Client: My target is FliJ, a bacterial protein involved in exporting flagellar components.

Target sequence: MTKPFPLQTLLDMANSRMDDAARRLGELIANETEDCRKLELLENYRAEYQAKFAEALRNGIDPQAMRNYSLFIGKLDEAIAAQRDTVTQSKQRTVKGQQAWMDQRTRAKAFDALSKRHQAKEARDELKREQRMTDEHASKQFRDRQSDDE

Starting minibinder, 91 residues: MKKILKKLEKLLSSDPDNAPEELRELIKEVKSIVMDSDYKDVLEFLLEIVDENPDNKERIFELAKAFFDIIKYFIKSDDDDDDEDEEEEDD

Predicted starting complex, target first:
Amino acid sequence: MTKPFPLQTLLDMANSRMDDAARRLGELIANETEDCRKLELLENYRAEYQAKFAEALRNGIDPQAMRNYSLFIGKLDEAIAAQRDTVTQSKQRTVKGQQAWMDQRTRAKAFDALSKRHQAKEARDELKREQRMTDEHASKQFRDRQSDDE
Amino acid sequence: MKKILKKLEKLLSSDPDNAPEELRELIKEVKSIVMDSDYKDVLEFLLEIVDENPDNKERIFELAKAFFDIIKYFIKSDDDDDDEDEEEEDD
């Protein structure tokens, strides 16, 4: 059995911080995806409404209906502009979350590399001890054999 | 590096009031000497935790032990098993 990695508590802390950053990044990506979906829905609805407006114009439209169409398209454009700003802010938060996760991953990788060096060193040290004990045993067997060969 | 280990052993045994400051300076000293980027990253993380927990004596003691183990691994990887005699005396 090898000695435990002396920095195990710090390695666990670094892994926990990396896991937290990964979870946060997943939340940011999901939020960005939802914000983009809402923008797409608004843009599609505007396109549909504009097509209905064009059809109504071809079929004859009274002035009240024309005002209502224009007002609603204006409100849709305002909502779309606001949602575009929301999407932009979401993308910025996701970029920051990606950087935070990458920084934590680099730290965790450094600890993992040291843990692997520790395991390799312990294996070499154990092999050296086993070789020493084997050499001492062989030396004893050789001397005992010499005594018994009478 | 052996002088740094002796200072760290003294810090661990005496628990001085300025242990966080002493530990920080020792970590920086070793960090300036090591060339290995993995050791540098780990030593930087230790500095961050010291700075986050300057008044937590239990945490400072844990970090000092971890730092001691880092140095022992660095030094021991250059040495033979069980043969090390150190004969330094300062007057």

What is the site like?

Consultant: It is mostly helical, with a hydrophobic patch including target Leu10, Met13, Phe111 and Leu114, bordered by Arg17, Arg107 and Arg117. The binder covers it with helices 3 and 4. All structures and outcomes here are computed rather than measured.

Client: Let's call the best design so far the template. Take leucine in place of binder Asp36, a loop residue salt-bridged to target Arg117, and histidine in place of Arg59, which grazes target Met13 from helix 4. Would this variant outcompete the template?

Consultant: No, it is predicted to lose badly. No reliable bound arrangement emerges. Losing the salt bridge may matter, but the two swaps can't be separated.

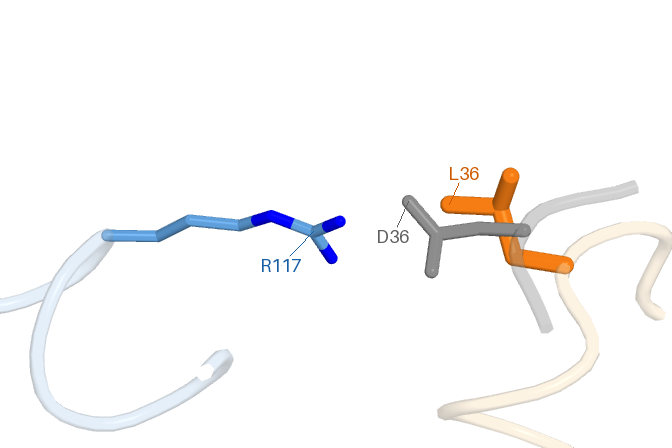
Leucine in place of Asp36 near target Arg117, with the old side chain gray, the new one orange and target residues blue. These views use one predicted model apiece and draw its polar contacts as dashes; a bond that most other predictions lack is treated as absent in the text.

Client: I'm tempted to drop phenylalanine in place of Val42, which sits on helix 3 against target Ala110, Phe111 and Leu114. Would I miss a better binder?

Consultant: No, predicted binding declines sharply, with no convincing placement on the target. The ring probably overfills a space that suits valine.

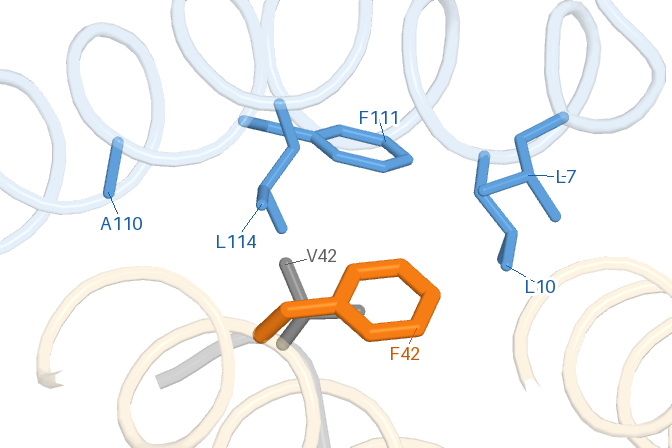
Phenylalanine in place of Val42, with target Ala110, Phe111 and Leu114.

Client: Tell me whether phenylalanine in place of Ala66 affects binding. That helix 4 alanine only brushes target Leu7 and Leu10.

Consultant: It seems to: modelled binding weakens. The ring reaches target Thr9 and Leu10, but contacts with target Pro6, Leu114 and His118 disappear elsewhere, suggesting that its bulk displaces neighbours.

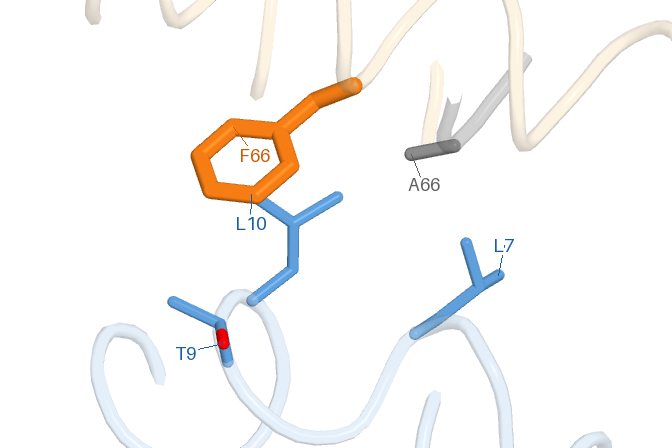
Phenylalanine in place of Ala66, with target Leu7, Thr9 and Leu10.

Client: True or false: leucine in place of Glu87, a helix 4 residue without a lasting target contact, strengthens binding.

Consultant: False; predicted binding is essentially unchanged, so the template stays. Leucine finds no steady partner either, which probably explains it.

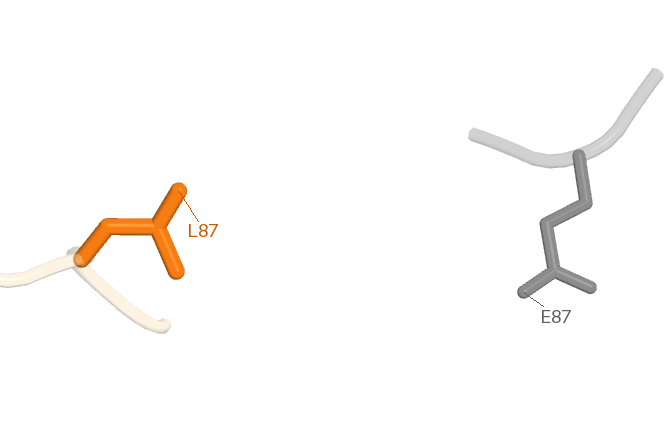
Leucine in place of Glu87, with the old binder overlaid on the new pose and no target residue close enough to draw.

Client: Consider aspartate in place of Glu48, which forms a salt bridge from helix 3 to target Arg107. Is that variant worse?

Consultant: No, it's predicted to be better, and becomes the template. The bridge survives, binder Tyr73 gains target Phe5, and binder Asp80 pairs with target Lys121, though some other contacts go. The shorter acid may let the binder settle more favorably.

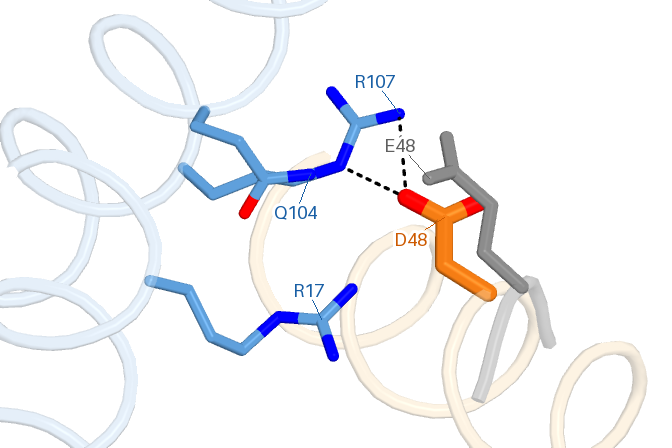
Aspartate in place of Glu48 near target Arg17, Gln104 and Arg107, with the old binder overlaid on the new pose.

Client: Binder Asp38, on helix 3, touches target Leu114 and pairs with Arg117. Would leucine in its place outcompete the template?

Consultant: No, it is expected to lose heavily. Leucine meets target Ala110, Ala113 and Leu114, but the salt bridge goes, and binder Asp41 and Val42 lose target Ala110. Its bulk may wedge the helices apart.

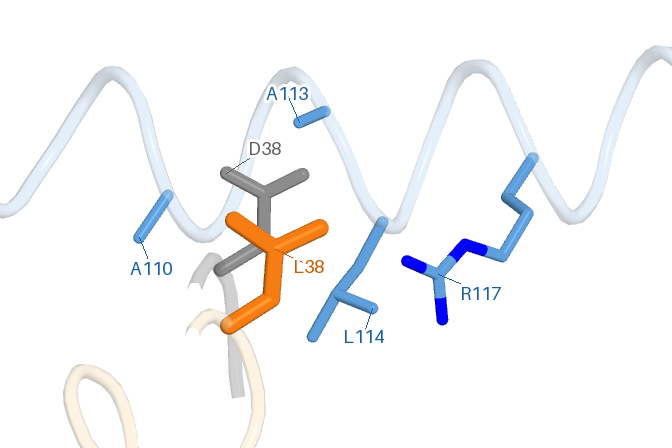
Leucine in place of Asp38, with target Ala110, Ala113, Leu114 and Arg117.

Client: One variant has tryptophan in place of both Phe45 and Tyr73, plus glycine in place of Ala66. Phe45, on helix 3, contacts target Met13, Ala14, Arg17, Arg107 and Phe111. On helix 4, Tyr73 covers target Phe5, Pro6 and Leu7, and Ala66 meets target Leu10. Would dropping it cost me a better binder?

Consultant: No, computed binding declines. Both tryptophans add contacts, while glycine loosens on target Leu10 and may destabilize its helix. No single swap can be blamed.

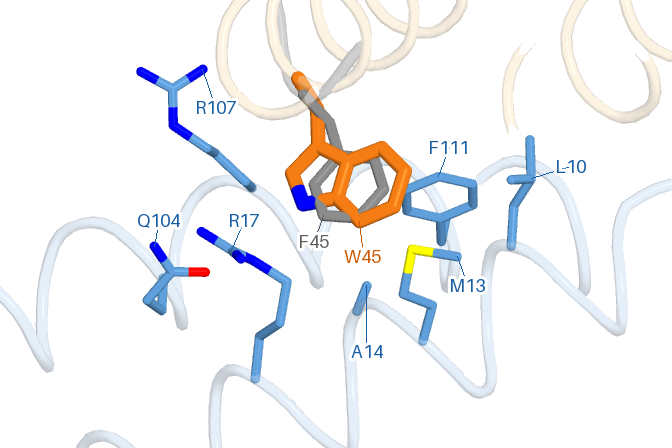
Tryptophan in place of Phe45, with target Leu10, Met13, Arg107 and Phe111.

Client: Tell me whether binding changes with asparagine in place of Asp36, leucine in place of Val42 and methionine in place of Phe45. The originals hold target Arg117, Ala110 and Met13, respectively, among other contacts.

Consultant: It seems to: predicted binding weakens greatly, leaving no credible pose. Lost charge, crowding at position 42 or the missing ring could each contribute.

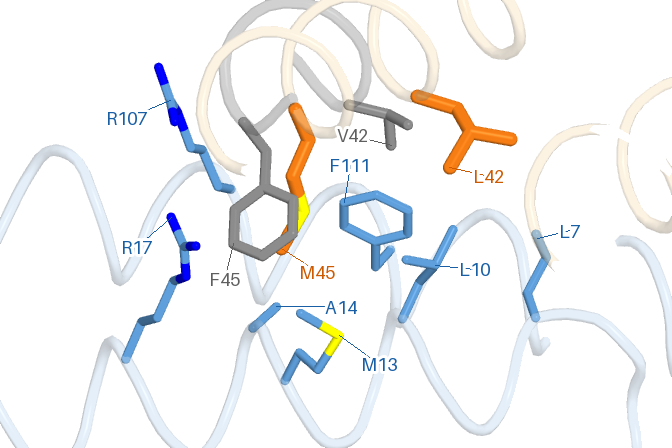
Methionine in place of Phe45 and leucine in place of Val42, with target Leu10, Met13 and Phe111.

Client: True or false: alanine in place of Ile49, which skims target Met13 and Arg17 from helix 3, strengthens binding.

Consultant: False; it is predicted to weaken. Alanine grazes only target Arg17, but so small a contact change doesn't really explain the loss.

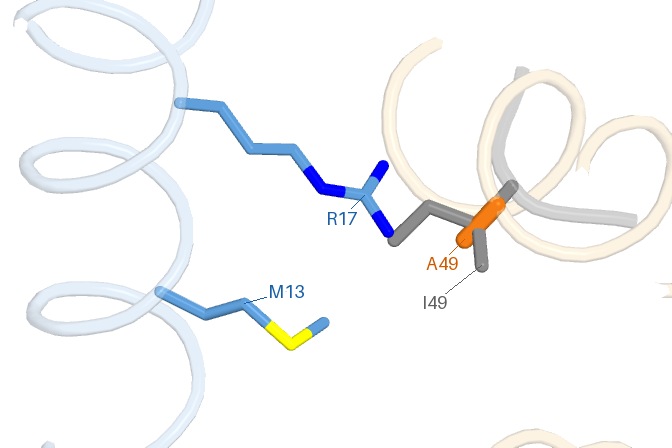
Alanine in place of Ile49, with target Met13 and Arg17.

Client: Take valine in place of Asp38, the partner of target Arg117, with leucine in place of Glu62, which has no stable contact from helix 4. Is this worse than the template?

Consultant: No, it's modelled as better, and both swaps carry forward. Valine lies against target Ala110, Ala113, Leu114 and Arg117, and leucine reaches target Leu10. Compact valine may fit position 38 where leucine didn't, though either swap could supply the gain.

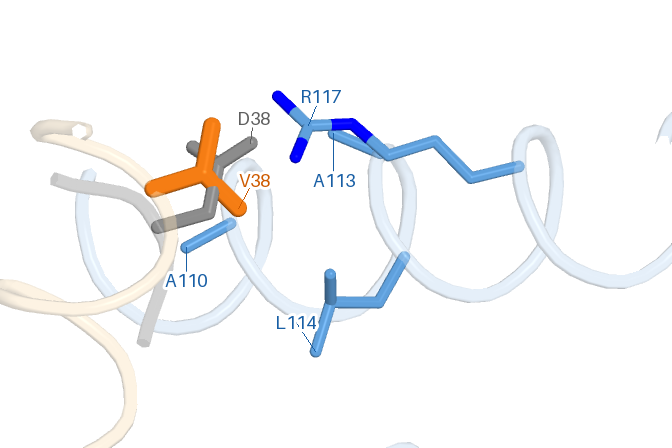
Valine in place of Asp38, with target Ala110, Ala113, Leu114 and Arg117.

Client: Now aspartate in place of Glu44 on helix 3, with methionine in place of Leu62 and glutamate in place of Ser77 on helix 4. The originals touch target Arg107, Leu10 and, faintly, Lys121, respectively. Would this outcompete the template?

Consultant: Yes, it is predicted to, and it becomes the template. Asp44 keeps target Arg107, Met62 moves to target Met13, and Glu77 bridges to target Arg117. Binder Asp48 also gains a hydrogen bond to target Gln104. The added polar pairings may help, but the credit belongs to the set.

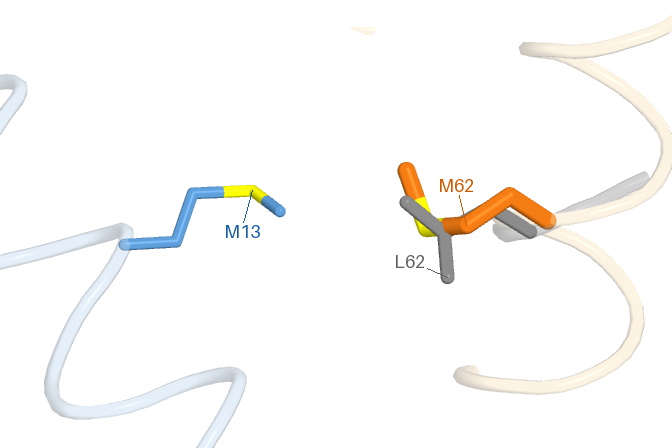
Methionine in place of Leu62 near target Met13, with the old binder overlaid on the new pose.

Client: I might skip valine in place of Phe45 with tryptophan in place of Glu77. The phenylalanine spans target Met13 and Phe111, and the glutamate pairs with target Arg117. Would I miss an improvement?

Consultant: No, expected binding falls steeply. The binder shifts, valine retains only target Arg107 and Phe111, and tryptophan trades the bridge for contact with target Lys121. Valine is probably too short to span both target helices, and the lost charge may compound that.

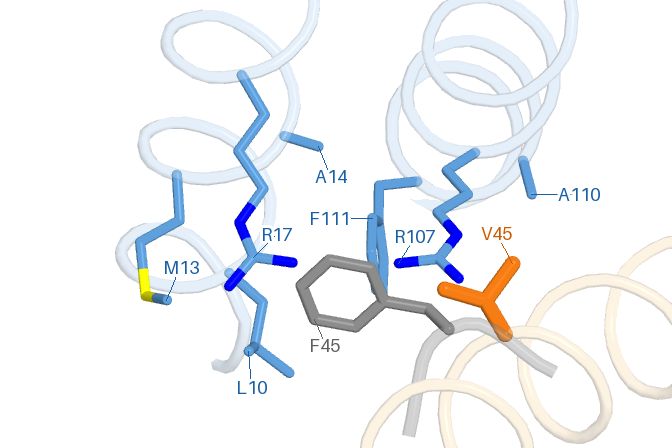
Valine in place of Phe45, with target Met13, Arg17, Arg107 and Phe111.

Client: Tell me whether tryptophan in place of Phe45, that same spanning ring, affects binding by itself.

Consultant: It doesn't appear to in the predictions, and the template stays. Tryptophan keeps the ring's contacts and adds target Leu10, while binder Ile70 loses target Leu7. This hints that the earlier double-tryptophan variant suffered at position 66 or 73.

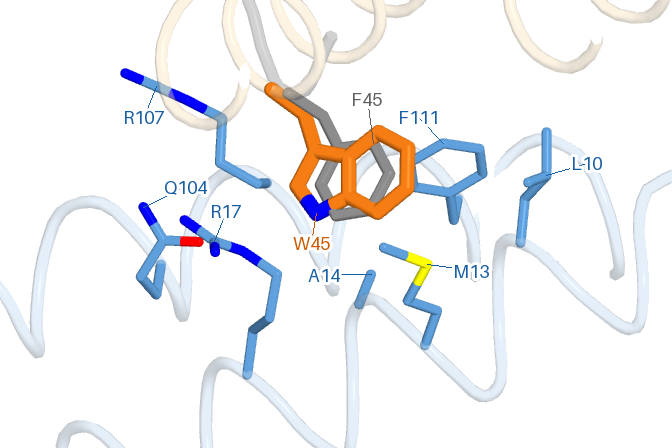
Tryptophan in place of Phe45, with target Leu10, Met13, Arg17 and Phe111.

Client: Binder Val42 rests on target Ala110 and Phe111, and Asp80, in helix 4, on target Lys121. True or false: phenylalanine in place of Val42 with tyrosine in place of Asp80 strengthens binding.

Consultant: False; computed binding is far weaker, without a dependable pose. Phe42 did that alone, so crowding there is the likely cause.

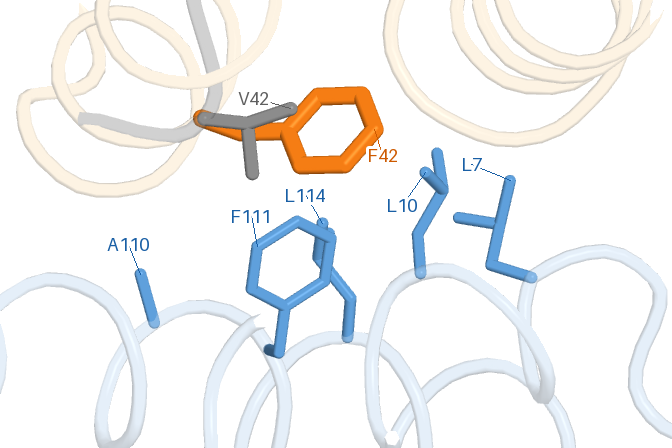
Phenylalanine in place of Val42, with target Leu7, Leu10, Ala110 and Phe111.

Client: On helix 3, Asp41 touches target Thr106 and Ala110, and Asp44 touches target Arg107. Is glutamate in place of both worse?

Consultant: Yes, it's predicted to be worse. Both keep their partners, but binder Asp48 loses its hydrogen bond to target Gln104, and binder Tyr73 loses target Phe5. With charge unchanged, extra length probably disturbs the fit.

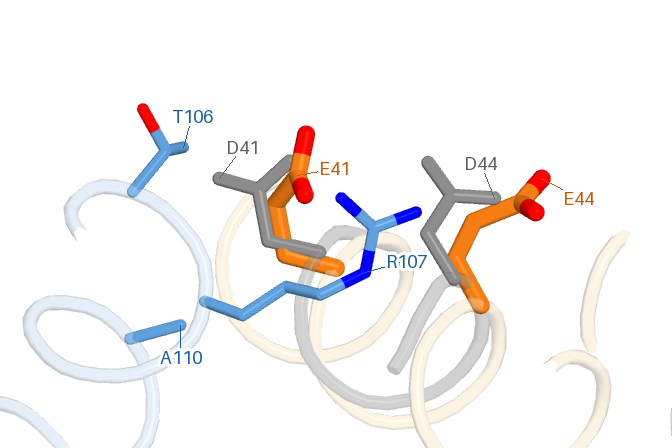
Glutamate in place of Asp41 and Asp44, with target Thr106, Arg107 and Ala110.

Client: Take glutamate in place of Asp36, serine in place of Asp44 and methionine in place of Tyr73. The originals engage target Arg117, Arg107 and the Phe5 to Leu7 loop, respectively. Would this beat the template?

Consultant: No, it is expected to lose by a wide margin, with no trustworthy complex to inspect. Every variant replacing Asp36 has fared badly, though always alongside other swaps.

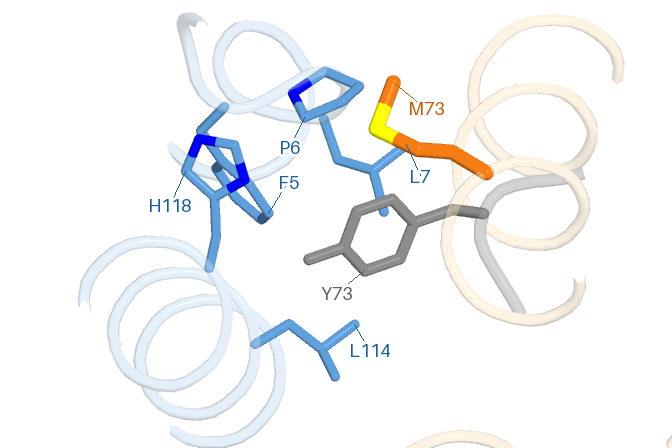
Methionine in place of Tyr73 near target Phe5, Pro6 and Leu7, with the variant overlaid on the earlier pose.

Client: I'm inclined to drop phenylalanine in place of Val42, combined with asparagine in place of Asp44 and aspartate in place of Glu52. On helix 3, Val42 meets target Ala110 and Phe111, Asp44 meets target Arg107, and Glu52 bridges to target Arg17. Would I lose a better binder?

Consultant: No, predicted binding drops severely, and no clear pose forms. Phe42 could account for that, so we learn little about the other swaps.

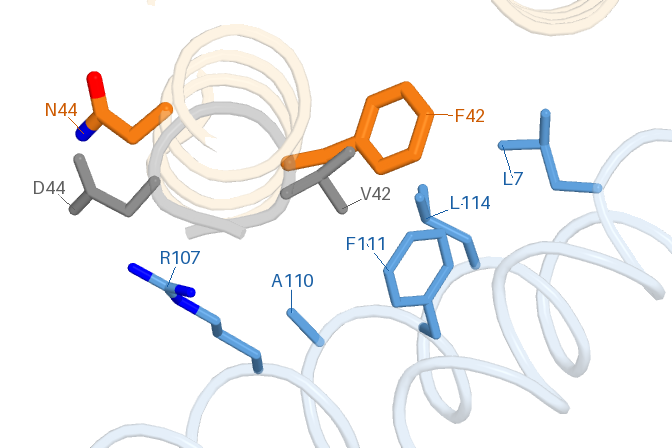
Phenylalanine in place of Val42 and asparagine in place of Asp44, with target Arg107, Ala110 and Phe111.

Client: Tell me whether glutamate in place of both Asp44 and Asp48 matters. Both contact target Arg107, and Asp48 also hydrogen-bonds to target Gln104.

Consultant: It seems to: modelled binding weakens. Those contacts persist and Glu48 adds a bridge to target Arg17, but binder Ile70 loses target Leu10 and binder Tyr73 loses target Leu7. Longer acids may seat the binder less well.

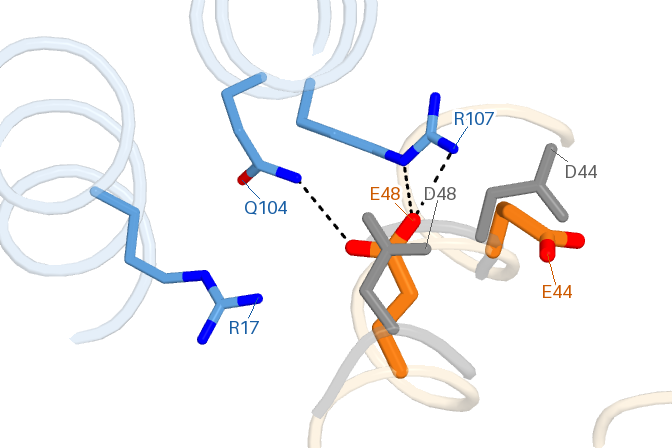
Glutamate in place of Asp44 and Asp48, with target Arg17, Gln104 and Arg107.

Client: Which design is best overall?

Consultant: The template carrying Val38, Asp44, Asp48, Met62 and Glu77. It is predicted to bind far better than the start, with a confidently modelled interface.

Final sequence: MKKILKKLEKLLSSDPDNAPEELRELIKEVKSIVMDSVYKDVLDFLLDIVDENPDNKERIFMLAKAFFDIIKYFIKEDDDDDDEDEEEEDD

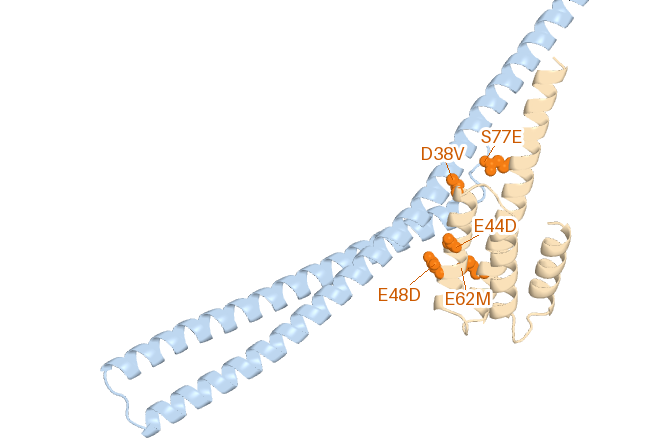
The final complex, with the target pale blue, the binder pale orange and side chains that differ from the start as orange spheres.

Client: So what does this target want from a binder?

Consultant: The predictions favor a close-fitting hydrophobic centre. On the binder, that means an aromatic ring at 45 spanning both target helices, compact valines at 38 and 42, isoleucine at 49 and alanine at 66. Binder Met62, Ile70 and Tyr73 extend the cover from target Met13 to the Phe5 loop.

Around that centre, they favor acids facing the target's arginines: Asp36 and Glu77 for Arg117, Glu52 for Arg17, and short aspartates at 44 and 48 for Arg107. Among these acids, only position 48 has evidence from a lone swap.

They argue against phenylalanine at 42 or 66, leucine at 38 and alanine at 49. Less certainly, because the swaps came in groups, they also disfavor removing the ring at 45, replacing Asp36 or lengthening the aspartates at 41 and 44.